The starting design was an antibody Fv, a pair of heavy and light variable domains, and it could not be placed on its target with any confidence. That target was a bacterial Roadblock/LAMTOR2 domain-containing protein. All structures here were computed, as was every verdict on whether a swap strengthened, weakened or maintained binding; nothing was measured.

Target sequence: MSFEEILQSIVDDCGGGCGAALMGLDGVAIATASPSVGIAADDPLEGDVTNAGIEFGRILVEMTKASDSLGTGPLREAVISLARVTLIFHGVDEELILALALRPDGNLGKARYLIRRNLPGIRAEL

Starting design: VH: EVQLVQSGAEVKKPGESLKISCKGSGYKFDSYAIGWVRQMPGKGLEWMGIIYIRIDYIRYSPSFQGQVTISADKSITTAYLQWSSLKASDTAMYYCARRVYLGYTGVLLLWGQGTLVTVSS VL: DIVMTQTPLSSPVTLGQPASISCRSSQSLLNDEGDEALSWLQQRPGQPPRLLIYEASNRASGVPDRFSGSGAGTDFTLKISRVEAEDVGVYYCMQTPKRPYTFGGGTKVEIK

Computed backbone of the complex, before any changes:
Amino acid sequence: MSFEEILQSIVDDCGGGCGAALMGLDGVAIATASPSVGIAADDPLEGDVTNAGIEFGRILVEMTKASDSLGTGPLREAVISLARVTLIFHGVDEELILALALRPDGNLGKARYLIRRNLPGIRAEL
Amino acid sequence: EVQLVQSGAEVKKPGESLKISCKGSGYKFDSYAIGWVRQMPGKGLEWMGIIYIRIDYIRYSPSFQGQVTISADKSITTAYLQWSSLKASDTAMYYCARRVYLGYTGVLLLWGQGTLVTVSS
Amino acid sequence: DIVMTQTPLSSPVTLGQPASISCRSSQSLLNDEGDEALSWLQQRPGQPPRLLIYEASNRASGVPDRFSGSGAGTDFTLKISRVEAEDVGVYYCMQTPKRPYTFGGGTKVEIK
């Protein structure tokens, strides 16, 4: 499967998926997917999580520094619940992250499961 | 046979350009990232950077950002390390290595034989 | 950058006797799966590095049983139970949870 196909399956299967991206912490998008059924009119990201990844990437760096200071290990994932979107960021490797946007009432538990289930497949193709 | 074969030793003067190669064979070249490692004479190993071949995505160690260029040509299954202007301090052995996931960890499993670069007046 | 500190710098060993090499990291090496992302490499004279151990304790394919790795968090050990002539070389630890990847300074194993 391509990276786009993997991301597409996560977005479509997680319940309330608004978009996904595999991207660098420098803001470079490697692959993206939006919902097969179409982008919701009230989606504040218009099906494109890459700008959120760029903006929140700075915060992820600061979270990593905080964990380093405490000796608690690398950041595995961050879930950011906002009024209009829930964002999930998960580390893929030392250079790349997976970003997923959900509606605020989206199925967070299933989304986290689908991301983790697909990480080995993404890593194997890198 | 799965292998990485690097180009031969180079003797250069400061200010000259250089491009060394790392040819992968016996495997699907674009399915694995290639990293570059420097070893200065009598010293340890230093990570230089990585190219994700499938996606042509390149990341450098901060110490090497702007000092070298990493690239690849999928059609001839070859990765490259390039300097636009060599310095005497670039004298070192340079290795390419293929990253593989063993368990949950990316590791440098397959190594090239190395390319010795000597830069002197 | 994660600093990797190896001791000793040199380990002269009588043939057939054990050797023990220590690697200490400035930060935890747990990865996002909860595994210790510490590798051990062997570099024989005139050769490229070779992977011996990954995830702190797993031997790579083709690596003899006399090599074993242990440790967690920031403290790791490579042991050679019975040093053979072919084990002469420099051993490096390497971390991969954080960019850039960093290596220990190396430990030279030699026969005395």
């Amino acid at each position: 499967m391509s990276f786009e196909e993997i991301l597409q399956s996560i977005v479509d299967d997680c319940g309330g998926g608004c978009g996904a991206a595999l991207m660098g912490l420098d803001g470079v998008a490697i692959a993206t997917a939006s919902p097969s059924v179409g982008i919701a009119a009230d989606d504040p990201l218009e099906g494109d999580v890459t700008n959120a990844g760029i903006e929140f990437g700075r915060i992820l760096v600061e979270m990593t520094k905080a964990s380093d200071s405490l000796g608690t290990g690398p950041l595995r994932e961050a879930v950011i619940s906002l009024a209009r979107v829930t964002l999930i960021f998960h580390g893929v490797d030392e250079e790349l992250i997976l970003a997923l946007a959900l509606r605020p009432d989206g199925n967070l538990g299933k989304a986290r499961y689908l991301i983790r289930r697909n990480l080995p497949g993404i890593r194997a193709e890198l | 046979e799965v292998q990485l074969v690097q180009s031969g030793a180079e003797v250069k003067k400061p200010g000259e350009s250089l491009k060394i190669s790392c040819k992968g064979s016996g495997y699907k070249f674009d399915s694995y990232a290639i990293g570059w490692v420097r070893q200065m004479p009598g010293k340890g190993l230093e990570w230089m950077g990585i190219i994700y071949i499938r996606i042509d995505y390149i990341r450098y160690s901060p110490s090497f950002q702007g000092q070298v260029t990493i690239s690849a040509d999928k059609s001839i299954t070859t990765a490259y390390l390039q300097w636009s202007s060599l310095k005497a301090s670039d004298t070192a052995m340079y290795y390419c290595a293929r990253r593989v996931y063993l368990g949950y960890t990316g590791v440098l499993l397959l190594w090239g034989q190395g390319t010795l670069v000597t830069v002197s007046s | 950058d994660i600093v990797m500190t190896q001791t000793p710098l040199s380990s002269p060993v009588t043939l057939g006797q054990p050797a023990s090499i220590s690697c200490r990291s400035s930060q935890s090496l747990l990865n996002d799966e909860g595994d210790e992302a510490l590798s051990w490499l062997q570099q024989r004279p005139g050769q490229p590095p070779r992977l011996l151990i990954y995830e702190a304790s797993n031997r790579a394919s083709g690596v003899p049983d006399r090599f074993s790795g242990s440790g967690a968090g920031t403290d790791f050990t490579l042991k050679i139970s019975r040093v053979e002539a072919e084990d002469v070389g420099v051993y490096y630890c390497m971390q991969t949870p954080k960019r850039p990847y960093t290596f220990g300074g190396g430990t030279k194993v030699e026969i005395k």

H: and L: mark the binder's heavy and light chains, and target residues have no prefix. Numbering runs sequentially along each chain, not by an antibody scheme. Each design was built from, and compared with, the best one so far, called the parent.

## Design 1: H:Y101

The first swap was Y to D at position H:101, in CDR-H3, where the tyrosine's contacts were unknown. Predicted affinity fell. The aspartate version could not be placed reliably either, so no contact explained the drop.

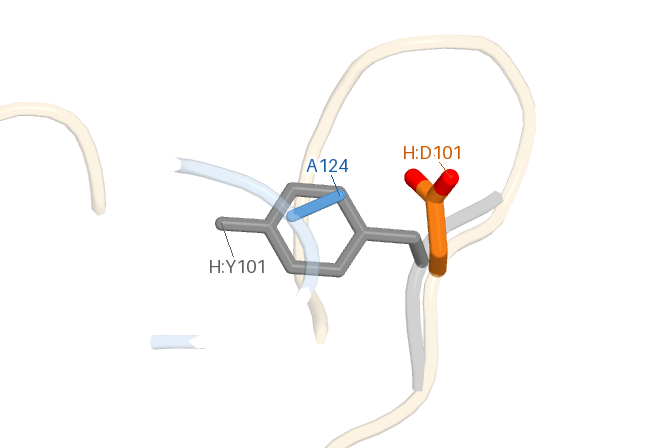
Y to D at H:101 near target A124, with the old binder laid onto the new pose; old side chains are gray, new ones orange and target residues blue. Each close-up shows one of several predicted models, with close polar atoms joined by dashes; the text counts only contacts that most of the models share.

## Design 2: H:Y101 and H:Y104

Two CDR-H3 tyrosines with unknown contacts changed together: Y to F at position H:101 and Y to T at position H:104. Predicted affinity rose, and this design became the parent. The binder now had a defined pose, with H:F101 against R123 and H:T104 making no consistent contact. Phenylalanine may suit the hydrocarbon stretch of that arginine, but either swap could have supplied the gain.

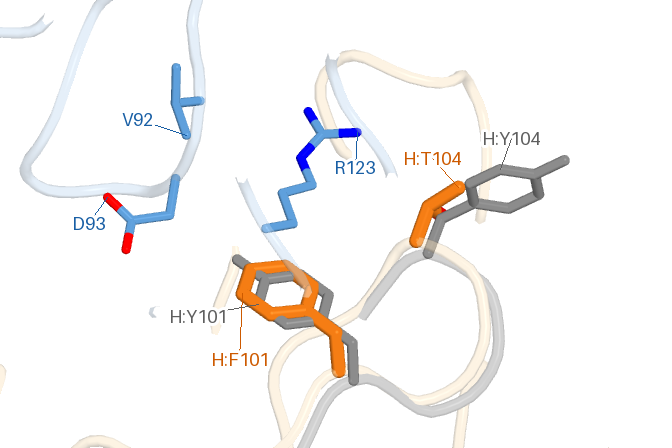
Y to F at H:101 and Y to T at H:104, with target V92, D93 and R123.

## Design 3: H:R54 and L:T96

This design combined R to Y at position H:54 with T to Y at position L:96. The CDR-H2 arginine had rested on F3 and formed a salt bridge with E125, while the CDR-L3 threonine only grazed E94. Predicted affinity fell sharply, and the pose became uncertain. Losing the charge pair was a plausible cause, as was added bulk at L:96.

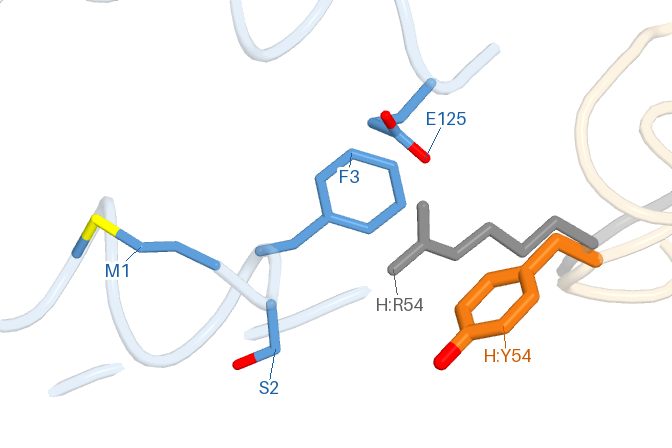
R to Y at H:54, laid onto the parent's pose beside target F3 and E125.

## Design 4: H:Y57 and L:E33

Next came Y to H at position H:57 and E to Y at position L:33. In CDR-H2, H:Y57 had hydrogen-bonded to D26 and nestled against V28, I30 and L96; in CDR-L1, L:E33 had paired with R123. The result was a large fall in predicted affinity, with no dependable placement. Histidine probably covered the hydrophobic patch less well, and tyrosine could not replace a salt bridge.

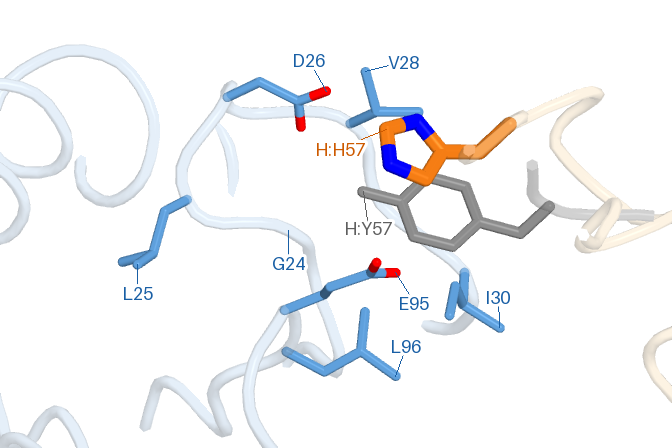
Y to H at H:57 among target D26, V28, I30 and L96.

## Design 5: H:I55 and H:Y57

Both swaps lay in CDR-H2: I to F at position H:55 and Y to K at position H:57. The isoleucine had touched F3 and I30, adjoining the tyrosine's patch. Predicted affinity dropped steeply, and the binder lost its clear seat. Lysine may have brought a charge onto nonpolar surface, or phenylalanine may have crowded it.

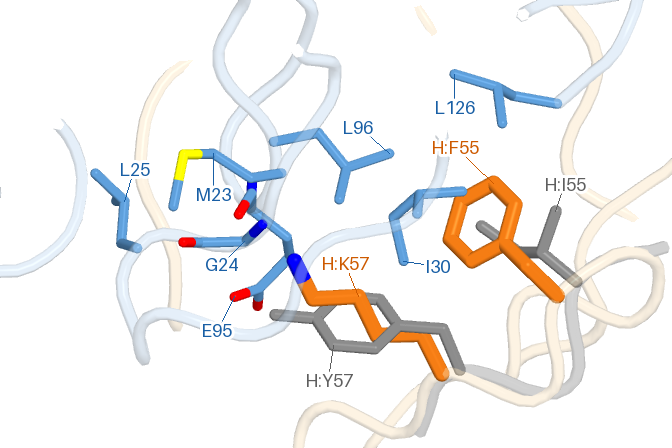
I to F at H:55 and Y to K at H:57, laid onto the parent's pose near target I30, L96 and L126.

## Design 6: H:F101 and L:R99

Here F to Y at position H:101 accompanied R to L at position L:99. The phenylalanine had leaned on R123, and the CDR-L3 arginine had lain against E94 and E95, forming a salt bridge with the latter. Predicted affinity fell far below the parent's, and no trustworthy pose emerged. Leucine seemed a poor partner for two glutamates, though the restored hydroxyl at H:101 may also have mattered.

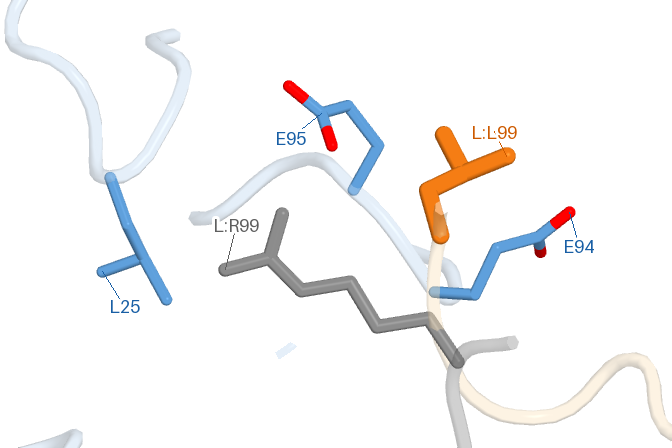
R to L at L:99, with target L25, E94 and E95.

## Design 7: H:R54 and L:R99

The swaps were R to P at position H:54 and R to M at position L:99, replacing the partners of E125 and E95, respectively. A steep fall in predicted affinity followed, leaving the new contacts unresolved. Removing positive charges from opposite an acidic surface probably hurt, and proline could also have distorted CDR-H2.

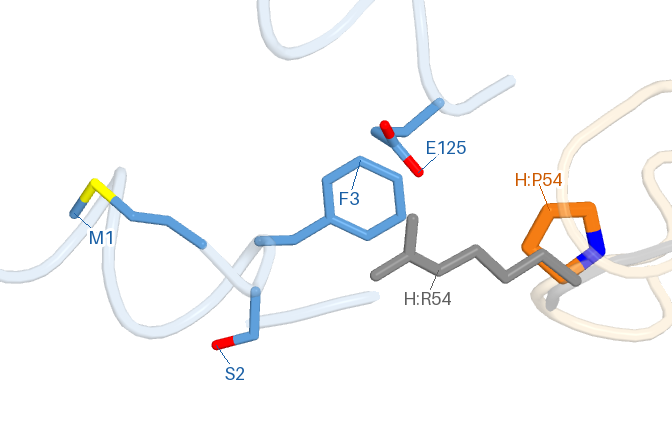
R to P at H:54, laid onto the parent's pose near target F3 and E125.

## Design 8: H:R54 and L:R99 again

The same glutamate-bound arginines changed, now by R to P at position H:54 and R to L at position L:99. Again predicted affinity fell heavily, without a settled pose. Leucine, like methionine, is uncharged, so the same explanation likely applied.

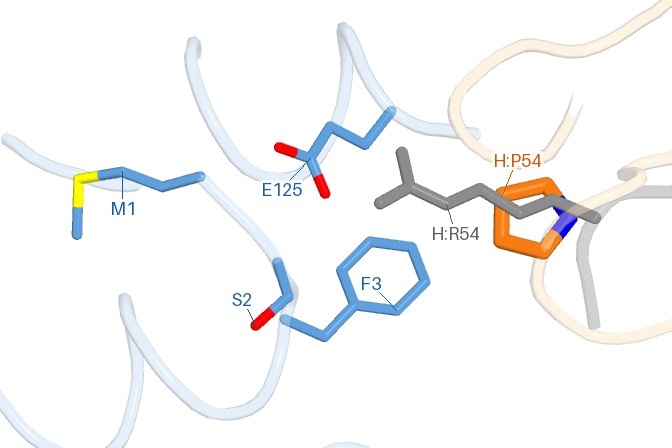
R to P at H:54, with target M1, S2, F3 and E125.

## Design 9: H:D30

A single swap, D to T at position H:30, replaced a CDR-H1 residue with no lasting target contact. Predicted affinity held about level, and the parent was kept. Threonine just brushed E125, suggesting a peripheral position.

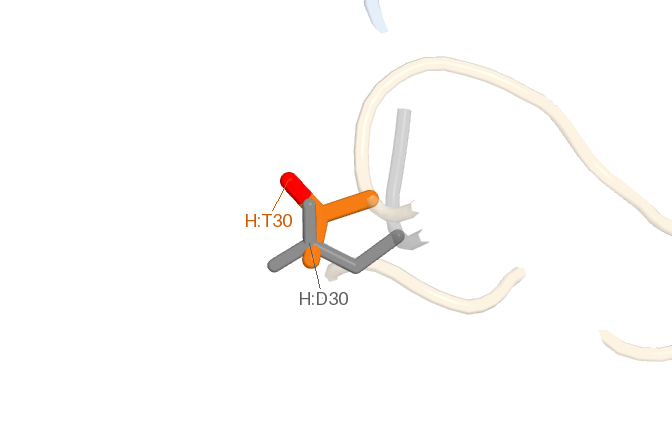
D to T at H:30, with no target residue close enough to draw.

## Design 10: H:R99 and L:E33

This design paired R to Q at position H:99 with E to G at position L:33. The CDR-H3 arginine had formed salt bridges with D93 and E94 and a hydrogen bond to the L126 backbone; the glutamate had paired with R123. Predicted affinity plunged, and the placement became unreliable. Both swaps removed a complementary charge, the likely cause, though their shares could not be separated.

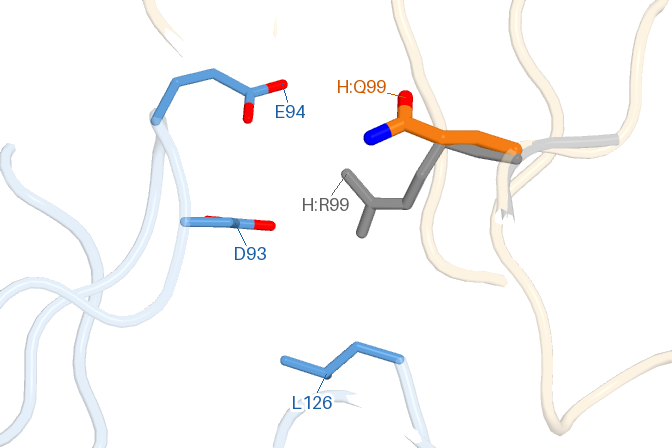
R to Q at H:99, laid onto the parent's pose by target D93, E94 and L126.

## Design 11: H:I55 and L:D32

The next pair was I to L at position H:55 and D to S at position L:32. The isoleucine had sat against F3 and I30, while the CDR-L1 aspartate had a backbone hydrogen bond with R76 and a salt bridge with R123. Predicted affinity rose, and both swaps were carried forward.

H:L55 kept the old contacts and also reached L126. L:S32 held on to R76 but gave up the salt bridge. Elsewhere, H:S31 gained a hydrogen bond to E125, L:E33 gained a backbone one with R76, and L:Q27 left D68. A snugger hydrophobic fit may have helped, but neither swap was tested alone.

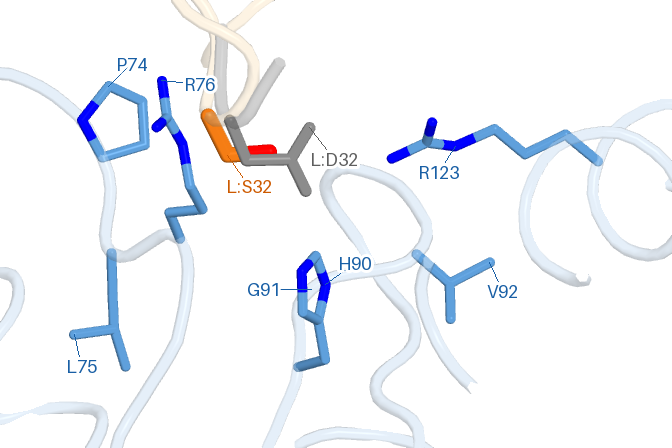
D to S at L:32, with target residues including R76, H90 and R123.

## Design 12: H:Y57

On its own, Y to V at position H:57 replaced the side chain that linked D26 with V28, I30 and L96. Predicted affinity fell a long way, and no convincing pose remained. Valine is hydrophobic, but it lacks the hydroxyl and was probably too short to span the patch.

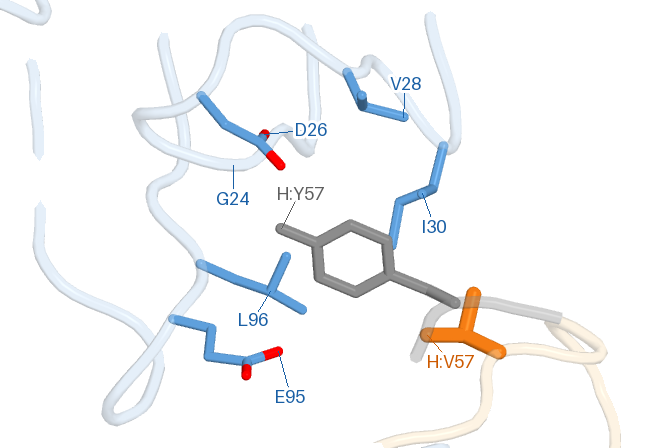
Y to V at H:57 among target D26, V28, I30 and L96.

## Design 13: H:Y32 and L:R99

Y to A at position H:32 came with R to E at position L:99. The CDR-H1 tyrosine had only skimmed A124 and L126, whereas the arginine had paired with E95. The fall in predicted affinity was large. L:E99 sat against E94 and E95, making repulsion a likely contributor. H:A32 still grazed L126, but neighboring H:S31 and H:A33 lost hydrogen bonds to the target, and H:Y52 lost its packing against D93.

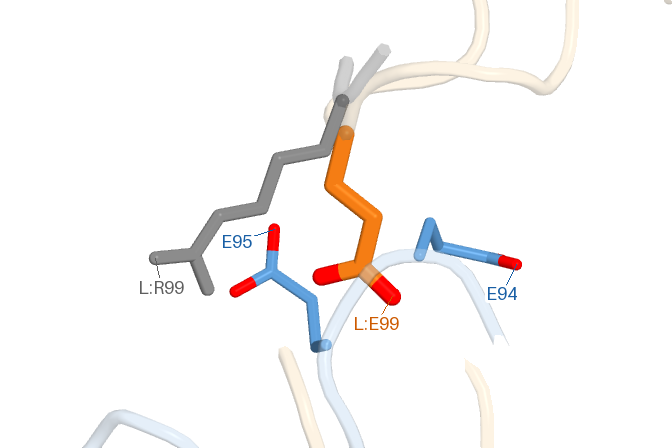
R to E at L:99 beside target E94 and E95.

## Design 14: L:R99

The salt-bridge partner of E95 now changed alone, by R to Y at position L:99. Predicted affinity fell. Tyrosine still lay against E95 but offered no charge, and H:R59 lost its salt bridge with D26. Contact alone apparently could not substitute for a positive side chain here.

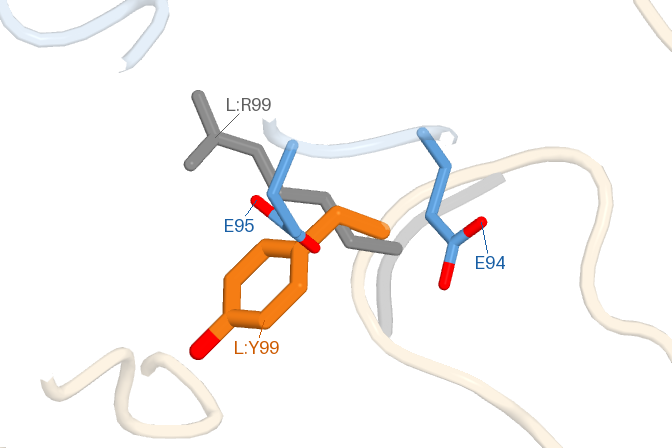
R to Y at L:99 beside target E94 and E95.

## Design 15: H:Y57 and L:T96

This design joined Y to F at position H:57 with T to D at position L:96. The tyrosine had bonded to D26 from its hydrophobic patch, and the threonine had lightly touched E94. Predicted affinity sank sharply, leaving the pose in doubt. The missing hydroxyl, a new negative charge near E94, or both could have been responsible.

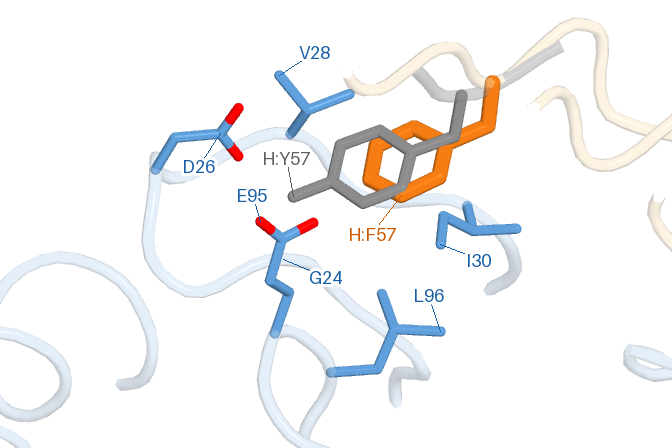
Y to F at H:57, with target D26, V28, I30 and L96.

## Design 16: H:Y32

The lone swap Y to G at position H:32 removed a ring that made only glancing contact with A124 and L126. Predicted affinity rose, making this the new parent. Glycine itself scarcely met E125 and L126, but H:K28 gained a salt bridge with E125 and H:F101 reached D93. Hydrogen bonds from H:S31 to E125 and between the H:A33 and L126 backbones disappeared. The benefit was probably indirect, with less bulk or more flexibility letting CDR-H1 resettle.

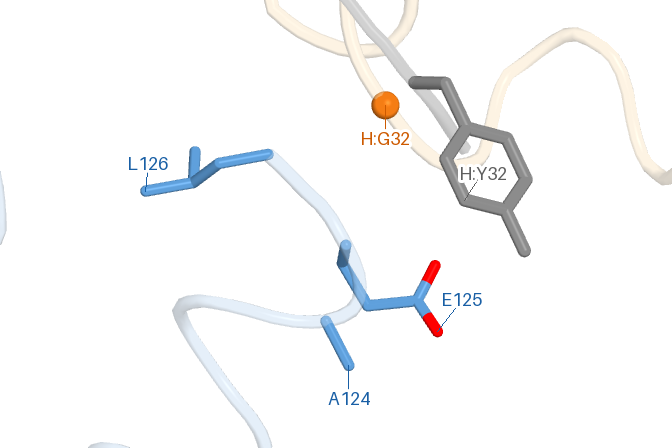
Y to G at H:32 near target A124, E125 and L126.

## Design 17: H:S31 and H:R59

S to L at position H:31 was combined with R to S at position H:59. The serine had hydrogen-bonded to the A124 backbone, and the CDR-H2 arginine had bridged D26 and E95. Predicted affinity fell. H:L31 rested on E125 and H:S59 hydrogen-bonded to E95, but the salt bridges from H:K28 to E125 and L:E33 to R116 vanished along with the arginine's. The new contacts seemingly did not repay those losses.

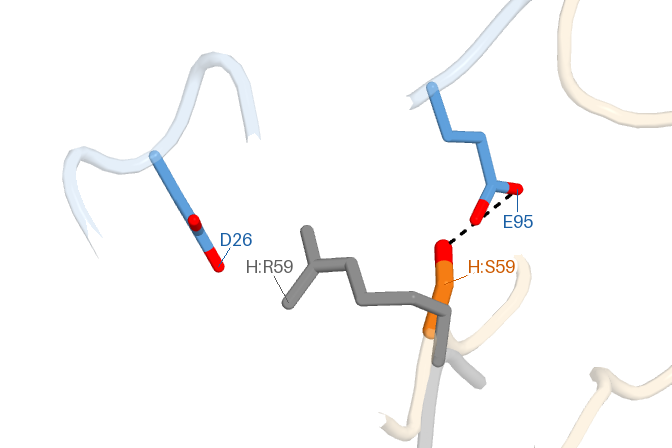
R to S at H:59, with target D26 and E95.

## What this target wants

Design 16 was the best of the series, with predicted affinity far above the start's and a moderately confident modelled interface. It differed from the start by H:G32, H:L55, H:F101, H:T104 and L:S32.

Final design: VH: EVQLVQSGAEVKKPGESLKISCKGSGYKFDSGAIGWVRQMPGKGLEWMGIIYIRLDYIRYSPSFQGQVTISADKSITTAYLQWSSLKASDTAMYYCARRVFLGTTGVLLLWGQGTLVTVSS VL: DIVMTQTPLSSPVTLGQPASISCRSSQSLLNSEGDEALSWLQQRPGQPPRLLIYEASNRASGVPDRFSGSGAGTDFTLKISRVEAEDVGVYYCMQTPKRPYTFGGGTKVEIK

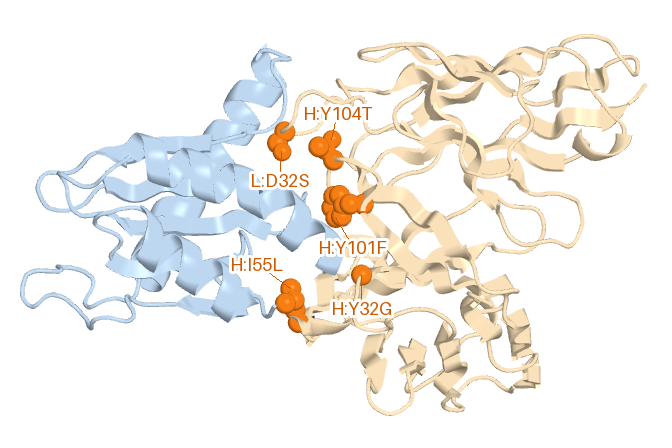
The final complex, with the target pale blue, the binder pale orange and side chains that differ from the start as orange spheres.

The predictions favored positive side chains facing the target's acidic residues: H:R54 at E125, H:R59 at D26 and E95, H:R99 at D93 and E94, and L:R99 at E95. Of these arginines, only L:R99 was tested alone. H:K28 and L:K98 added salt bridges to E125 and D68, while H:Y52 and L:Y101 hydrogen-bonded to D93 and E94. The basic spot at R116 and R123 took the opposite charge, from L:E33.

For the hydrophobic surface, they favored tyrosine at H:57, covering V28, I30 and L96 while bonding to D26. The best design also set leucine at H:55 against F3, I30 and L126, and phenylalanine at H:101 against D93 and R123, with small residues at H:32 and L:32. The predictions argued against replacing H:Y57, neutralizing the interface arginines or L:E33, and putting an acidic side chain beside E94 and E95.